# A minibinder against a Jannaschia DUF4387 protein

The target is a DUF4387 domain-containing protein from Jannaschia, and the sequence used may be just one domain of it. Its binding site consists of an exposed β-strand and the helices beside it.

Target sequence: MSELGQIVERIRSKNAGPFWITIDIFCNADGYERVVVIPTEVFAERLRASGLKRFDLPELNVVKISLPRPQIQGSARDRDMHGAALANVLTGMPVL

The starting binder, 84 residues long: HPLERKFKAKYSEEKLEKLLNLLGKYANESIINPKSGTYIYDFKYGSEIELVVKDGIISVIMFSTEEFRENFDSLAEEVKKILQ

Here is the predicted structure of the unmutated complex.
């Protein structure tokens, strides 16, 4: 069992305007083949998010994920989460 | 004109987790190179923090400009407290 961070070259996450977060998962060719087969639902579960949009960019060996900023009733900490936090969340994601 | 702070601490998983949680809360963007243990956090309004985890050491370098001194100093104190 590997973690995503052991497979990929780089992960970038950032706020994309006021309503979206974007995450780019940069791979080499071998890493891309392992990452691109991960179901979108696995990313959604790891990120605790719904409404994910996914773009596989094979010419660049990149998997791109866009998601709405999380808004969780009754959790002030979750409402303060910025997009920069999510790259680190993904680095620890288990991958078979 | 440029502001800079540097910190080093012995690695611990707890210290790294607290540091990454702090930076992820306030930064606008992060770039993580997991194989080299390099973390870059960019903050709106001129601050950047680079963190390297290597050979059992957490190394942190913080950069900003004088315009953002108050925010920079405040963040540097939080980093210092985490790293002791």
């Amino acid at each position: 069992m590997s973690e995503l961070g052991q497979i990929v070259e780089r992960i970038r996450s950032k706020n994309a305007g006021p309503f979206w977060i974007t995450i780019d998962i940069f791979c080499n060719a071998d890493g891309y083949e392992r990452v691109v087969v991960i179901p979108t639902e696995v990313f959604a579960e790891r990120l605790r998010a719904s409404g994910l949009k996914r773009f596989d960019l094979p010419e660049l060996n990149v998997v791109k994920i866009s998601l709405p900023r999380p808004q969780i009733q009754g959790s002030a900490r979750d409402r303060d989460m910025h997009g920069a936090a999510l790259a680190n969340v993904l680095t620890g994601m288990p991958v078979l | 004109h440029p502001l800079e702070r540097k910190f080093k601490a012995k690695y611990s998983e707890e210290k790294l987790e607290k540091l990454l949680n702090l930076l992820g809360k306030y930064a606008n963007e992060s770039i993580i190179n997991p194989k080299s243990g390099t973390y870059i956090y960019d903050f709106k309004y001129g601050s950047e923090i680079e963190l390297v985890v290597k050979d059992g050491i957490i190394s942190v370098i913080m950069f900003s400009t004088e315009e953002f001194r108050e925010n920079f100093d405040s963040l540097a104190e939080e980093v210092k407290k985490i790293l002791q």

The binder's second strand pairs with the target's, forming backbone hydrogen bonds from Asn28, Ser30 and Ile32 to the target's Asn15, Ser13 and Ile11. Each mutant is made from the best design so far and compared with it. The structures and binding effects, however believable, are all computed rather than measured.

## The paired strand and the loop after it

Would E29Y leave the binder binding the target any differently from the starting design?

Prediction: Yes, far more weakly. The binder's Glu29, on the paired strand, lies against the target's Arg12 and Lys14 and forms a salt bridge with Arg12. With tyrosine, no reliable complex emerges. A bulky neutral ring probably suits this positive patch poorly.

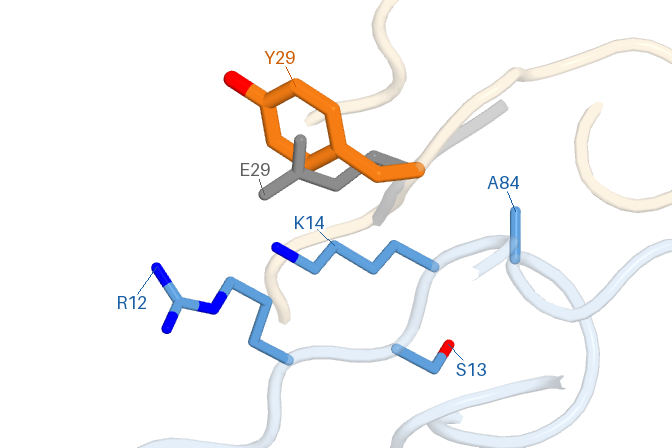
E29Y beside the target's Arg12 and Lys14, with the old side chain gray, the new one orange and target residues blue. The close-ups each come from a single predicted structure, whose polar contacts are dashed; only those that persist from model to model count as bonds in the text.

How does the N33S mutant stack up against the starting design on binding?

Prediction: Ahead of it. Further along the strand, serine keeps asparagine's contact with the target's Arg10 and adds a hydrogen bond to the backbone of Glu9, which may secure this end of the pairing. The binder's Leu20 and Pro34 gain contacts with the target's Asn88 and Thr91 respectively, while its Lys25 loses a backbone hydrogen bond to His82. N33S is carried forward.

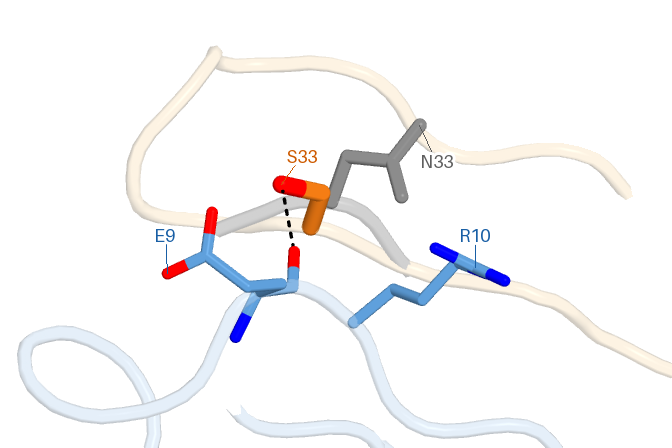
N33S with the target's Glu9 and Arg10.

What do Y26F and K35Y together do to affinity for the target?

Prediction: They lower it sharply. Position 26, in the binder's first helix, has no lasting target contact with either ring. In the loop, Lys35 touches the target's Gln6 and forms a salt bridge with Glu9, whereas tyrosine only grazes Gly5 and Gln6. The lost charge pair is a plausible cause, though the swaps are not separated here.

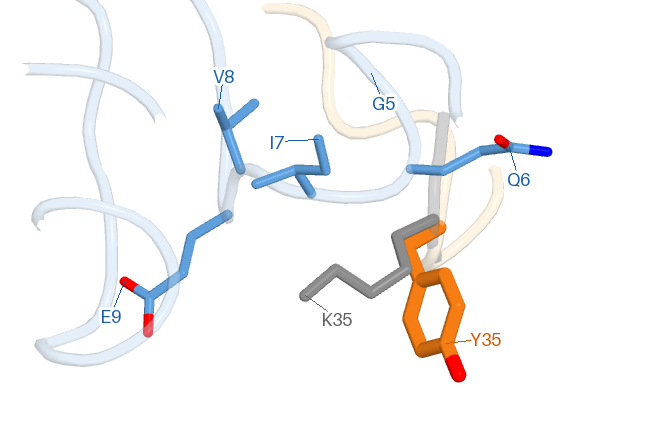
K35Y near the target's Gly5, Gln6 and Glu9.

Does the binder bind the target better with K35N?

Prediction: No, worse. Short, neutral asparagine gives up the contacts with the target's Gln6 and Glu9 and just brushes Val8. The binder's Ser33 and Leu20 lose their contacts too. As with tyrosine, the result suggests that this loop benefits from a positive charge within reach of Glu9.

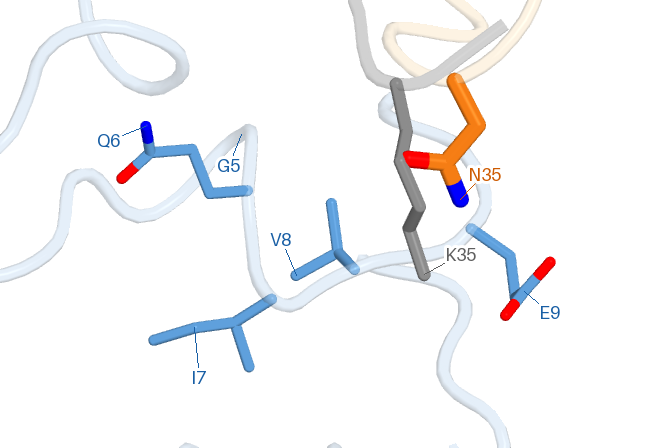
K35N alongside the target's Gln6, Val8 and Glu9.

## The binder's first helix and the middle of the strand

Do E17Q and S30A together improve binding to the target?

Prediction: Yes. In the binder's first helix, Glu17 hardly reaches the target's Asn88, but glutamine hydrogen-bonds to it. On the strand, Ala30 gives up serine's side-chain hydrogen bonds to the target's Ser13 and Ala84 while keeping the backbone pairing and the packing against Ala84. Either swap could account for the gain, and both are kept.

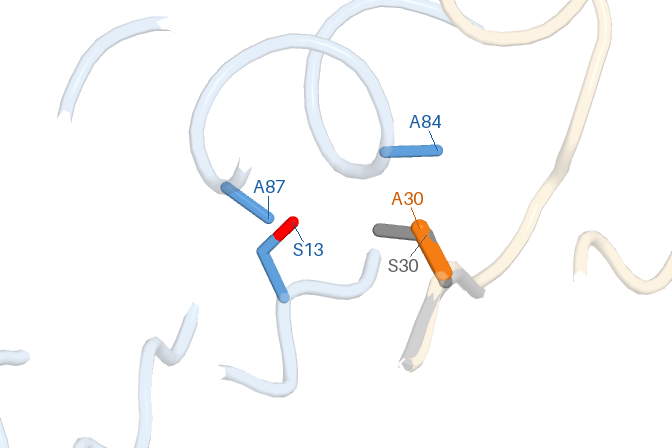
S30A among the target's Ser13, Ala84 and Ala87.

Would N28P with E29V leave the binder binding any differently from the best design so far?

Prediction: Yes, far more weakly. At the start of the strand, proline keeps a backbone hydrogen bond with the target's Asn15 but loses asparagine's side-chain bond to it. Val29 touches the target's Lys14 but no longer Arg12. The binder's Lys35 picks up contacts with the target's Ile7, while Ser33 loses its hold. Removing the acid may matter, but proline could share the blame.

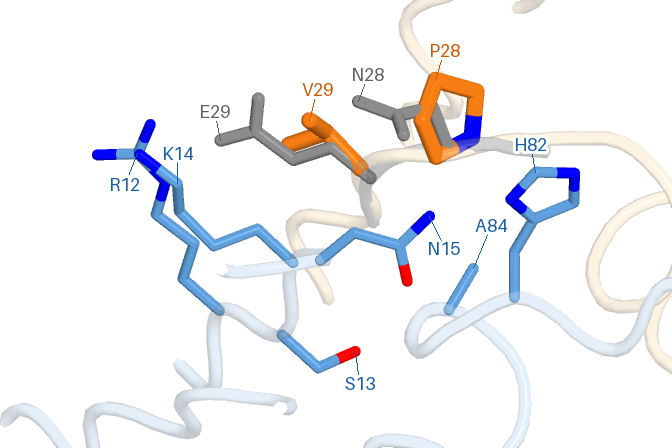
N28P and E29V opposite the target's Arg12, Lys14 and Asn15.

How does the mutant carrying E29L and I31T stack up against the best design so far?

Prediction: Far behind it, with no dependable binding arrangement. The binder's Glu29 and Ile31 both rest on the target's Arg12. Leucine removes the negative charge and threonine shrinks the nonpolar surface, so either could undermine that contact.

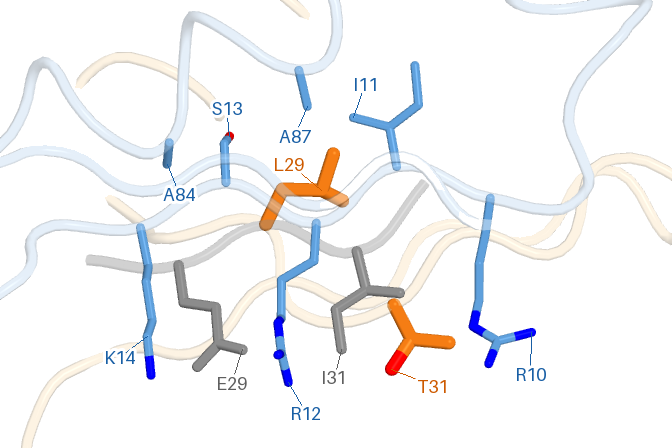
E29L and I31T, overlaid on the earlier design's pose, near the target's Arg10, Arg12 and Lys14.

What does I32L do to affinity for the target?

Prediction: It lowers it. Like isoleucine, leucine pairs with the target's Ile11 and sits against Ala87, Asn88 and Thr91 on the target's helix. However, the binder's neighboring Ser33 loses its contacts with Glu9 and Arg10. Isoleucine branches next to the backbone, a shape that favors strands and may keep its neighbor aligned.

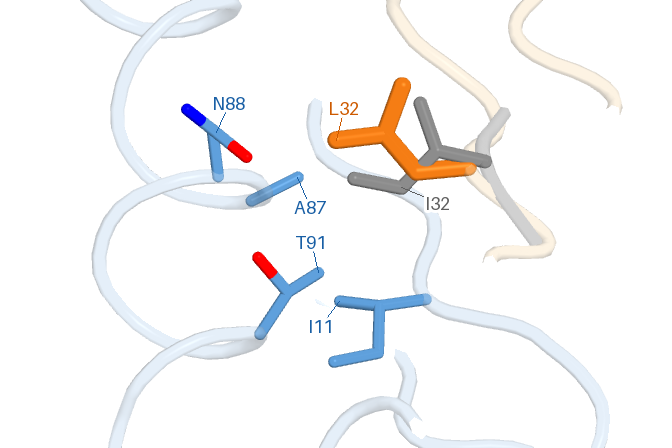
I32L with the target's Ile11, Ala87, Asn88 and Thr91.

Does the binder bind the target better with I31L?

Prediction: No, much worse. Leucine keeps this strand position's contact with the target's Arg12 and also reaches Arg10, and the binder's Lys25 regains its bond to His82. But the binder's Ile32, Ser33 and Lys35 lose contact with the target's Thr91, Arg10 and Gln6, respectively. The altered branching may disturb the rest of the strand.

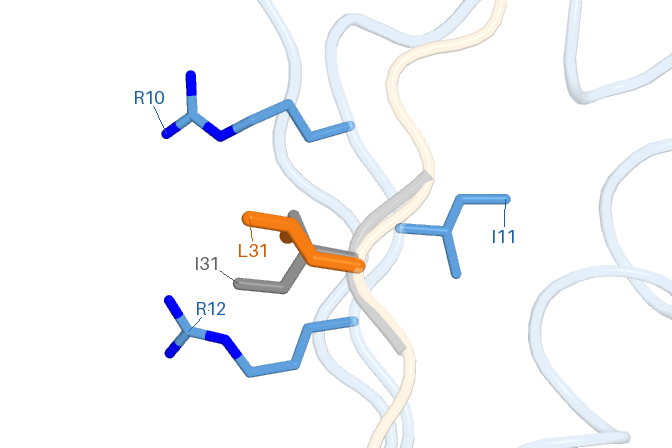
I31L facing the target's Arg10 and Arg12.

## Around the target's helix

Do L20M and A27K together improve binding to the target?

Prediction: No, they make binding much worse, and no convincing complex forms. Leu20, in the binder's first helix, had rested on the target's Asn88, while Ala27, in the following loop, lay at the fringe of Met81 and Ala84. A long, charged lysine may not fit there, though methionine's part cannot be separated out.

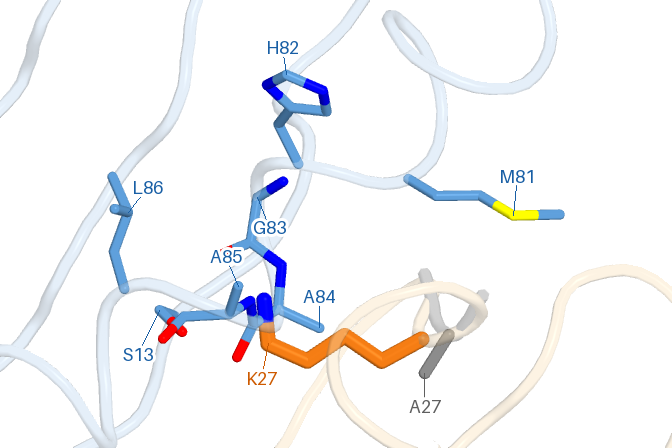
A27K, superimposed on the earlier design's pose, near the target's Met81, His82 and Ala84.

Would I32M leave the binder binding any differently from the best design so far?

Prediction: Yes, more weakly. Methionine retains the pairing with the target's Ile11 and the contacts with Ala87, Asn88 and Thr91, and the binder's Lys25 bonds to His82 again. Yet Ser33 comes away from the target's Glu9 and Arg10, as it does with leucine. Hydrophobic character alone seems insufficient at position 32.

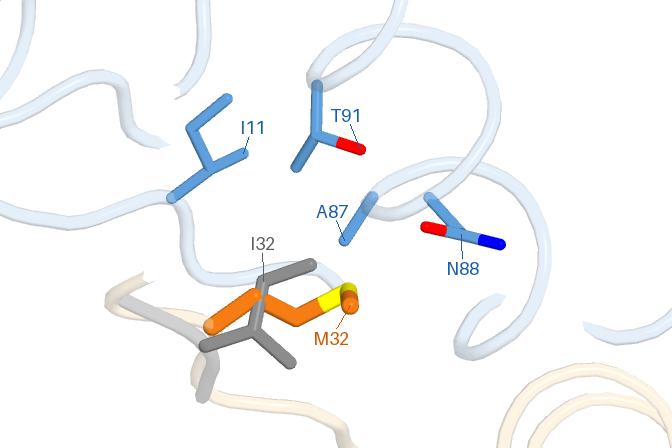
I32M against the target's Ala87, Asn88 and Thr91.

How does the G24Y mutant stack up against the best design so far?

Prediction: Far behind it. Gly24, in the binder's first helix, makes only glancing contact with the target's Ala84 and Ala85, and tyrosine yields no trustworthy pose. The helices probably approach too closely here to admit a ring.

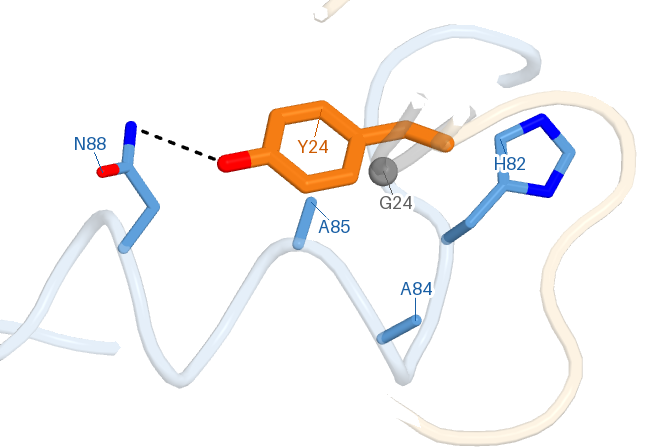
G24Y near the target's His82, Ala84, Ala85 and Asn88.

What does A30T do to affinity for the target?

Prediction: It lowers it greatly. Threonine still pairs with the target's Ser13 and touches Ala84. However, the binder's Gln17 and Leu20 let go of the target's Asn88, and Ser33 loses its bond to Glu9. Where serine and alanine fit, a branched side chain may wedge the partners apart.

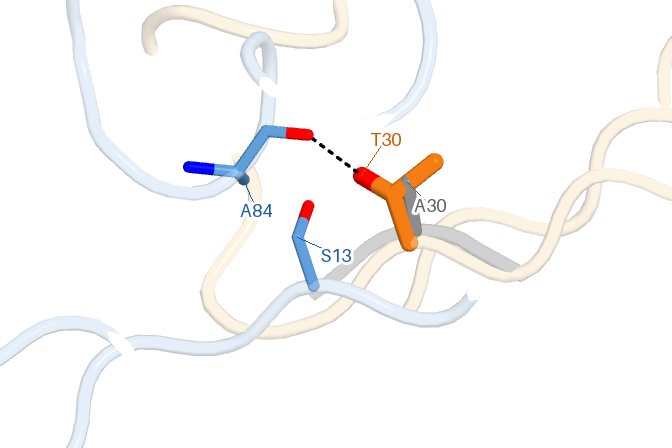
A30T beside the target's Ser13 and Ala84.

Does the binder bind the target better with A30T and I32L combined?

Prediction: No, much worse. Both strand residues keep their pairing and their contacts with the target's helix, and the binder's Gly24 gains a backbone hydrogen bond with Ala85. But Ser33 loses its contacts, and Lys35 no longer lies against the target's Glu9. Each swap is unfavorable alone, and neither rescues the other.

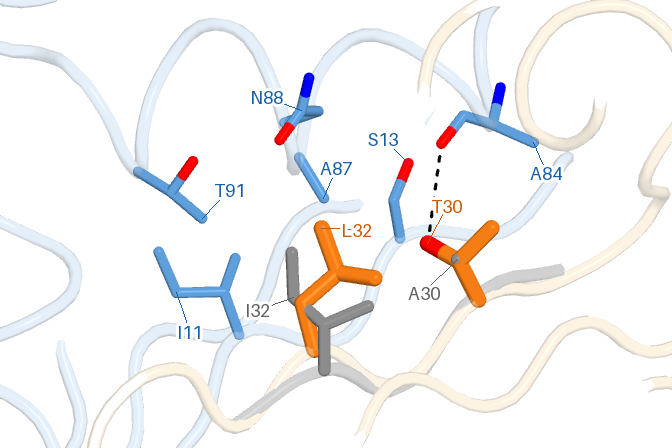
A30T and I32L with the target's Ile11, Ser13, Ala84 and Asn88.

## The loop and the binder's second and third strands

Does P34N improve binding to the target?

Prediction: No, it makes binding much worse. Asparagine touches the target's Gly5 and Thr91 just as proline does, but the flanking binder residues suffer: Ser33 loses the target's Glu9 and Arg10, and Lys35 loses Gln6. Proline's rigid ring likely holds the loop in a useful shape.

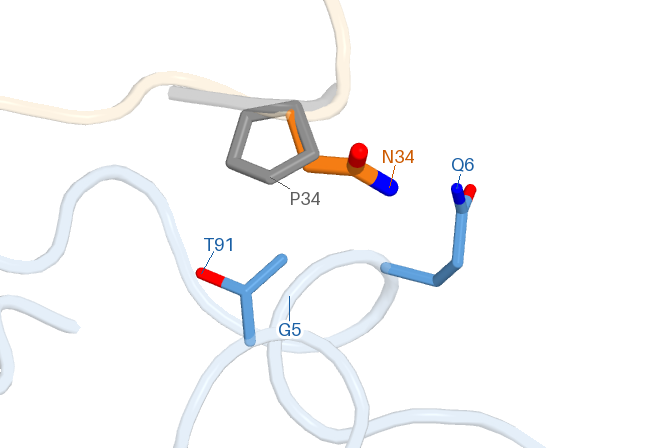
P34N near the target's Gly5, Gln6 and Thr91.

Would D42N leave the binder binding any differently from the best design so far?

Prediction: Yes, more strongly. Position 42, on the binder's third strand, makes no sustained contact with the target before or after losing its negative charge. The only contact change is a lost hydrogen bond from the binder's Asn28 to the target's Asn15, so the contacts do not explain the gain. D42N is carried forward.

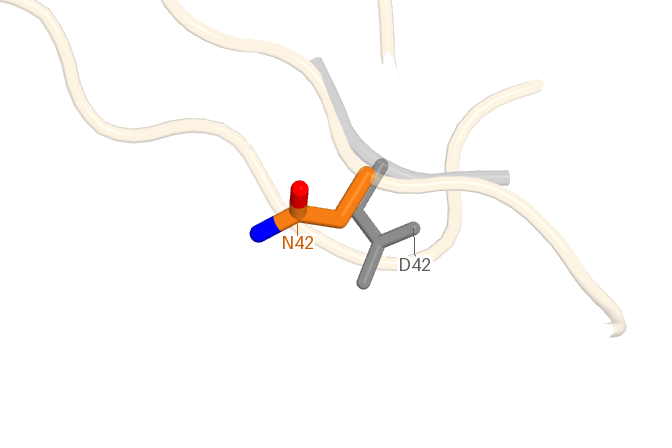
D42N, with no target residue close enough to be drawn.

How does the mutant carrying N28R and E29D stack up against the best design so far?

Prediction: Far behind it. Asn28 now only skims the target, whereas arginine makes a backbone hydrogen bond with Asn15, and the binder's Tyr41 gains contact with Ala84. Aspartate keeps the salt bridge to the target's Arg12 and the contact with Lys14, but no longer lies along Arg12. The shorter acid may fit less well, or the added arginine may be unwelcome near Lys14.

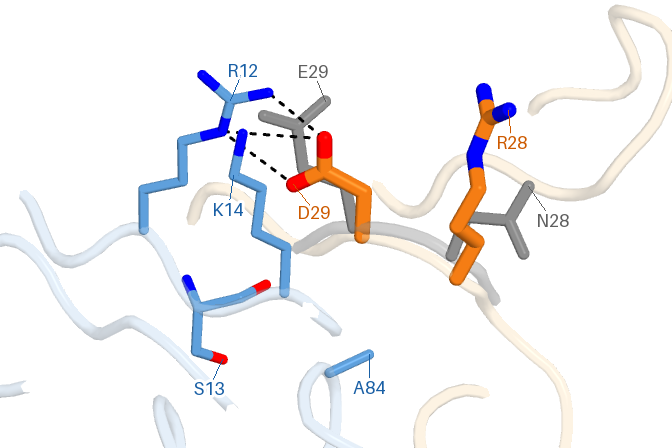
N28R and E29D by the target's Arg12, Ser13 and Lys14.

What does I32F do to affinity for the target?

Prediction: It lowers it sharply. Phenylalanine keeps the pairing with the target's Ile11 and touches Ala87 and Asn88, but misses Thr91. The binder's Asn28 recovers its bond to Asn15, while Ser33 again loses its contacts. The ring is probably too bulky for the space isoleucine fills.

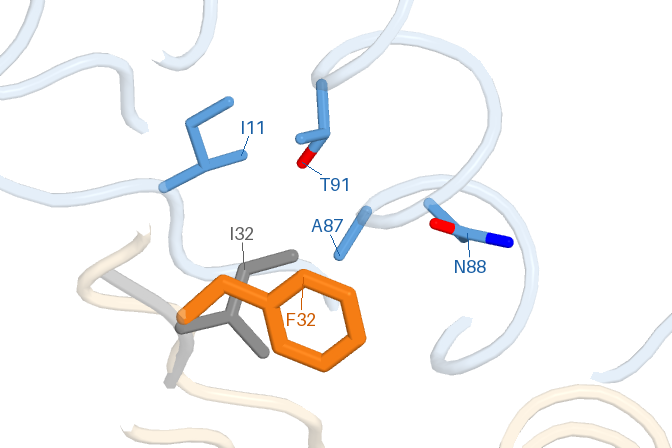
I32F among the target's Ile11, Ala87, Asn88 and Thr91.

Does the binder bind the target better with I32P?

Prediction: No, much worse, and no credible complex is found. Proline lacks the backbone NH used in strand pairing, so it likely disrupts the link to the target's Ile11 as well as the packing on the target's helix.

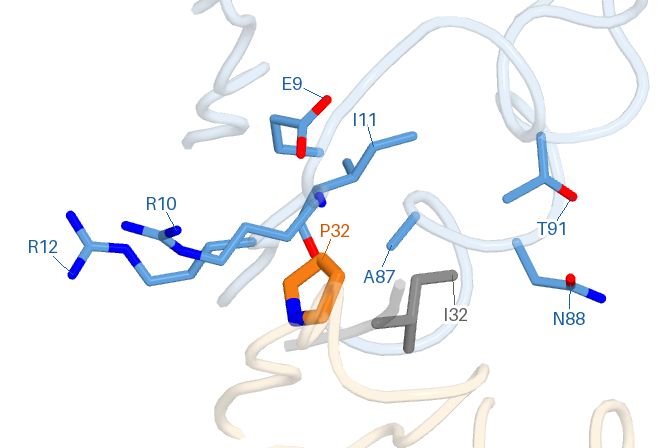
I32P, placed onto the earlier design's pose, near the target's Ile11, Ala87, Asn88 and Thr91.

## The whole interface

The best design overall carries E17Q, S30A, N33S and D42N. It is predicted to bind far better than the starting design, with a confidently modelled interface.

Final sequence: HPLERKFKAKYSEEKLQKLLNLLGKYANEAIISPKSGTYIYNFKYGSEIELVVKDGIISVIMFSTEEFRENFDSLAEEVKKILQ

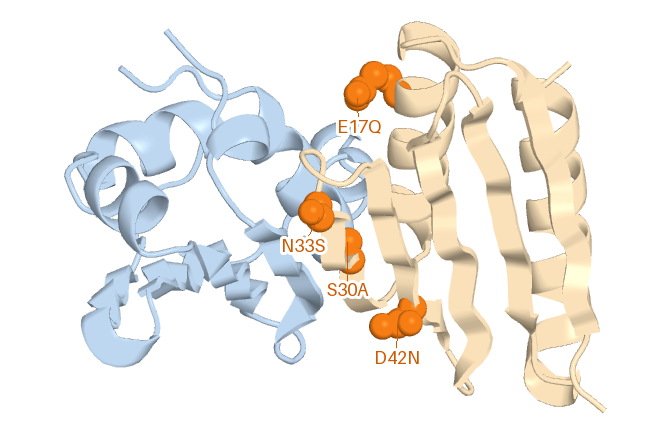
The final complex, with the target pale blue, the binder pale orange and the side chains that differ from the start as orange spheres.

What does this target want from a binder?

The predictions favor a strand that pairs with the target's Ile11 and Ser13. Toward the target's helix, they favor a small residue at binder position 30, against Ala84, and isoleucine at 32, against Ala87, Asn88 and Thr91. On the strand's other face, they favor glutamate at 29, by the target's Arg12 and Lys14, and isoleucine at 31, on Arg12.

Beyond that, the preferred binder residues are Ser33, bonded to the backbone of the target's Glu9, a rigid Pro34, and a positive Lys35 for Glu9's side chain. The binder's Gln17 and Leu20 meet the target's Asn88, though neither is tested alone, and Asn42 helps for reasons unknown.

The predictions argue against bulk at binder positions 24 and 30, proline in the paired strand, and removal of the charges at 29 and 35. Even swapping isoleucine for leucine is expected to cost affinity, apparently by loosening the contacts of neighboring residues.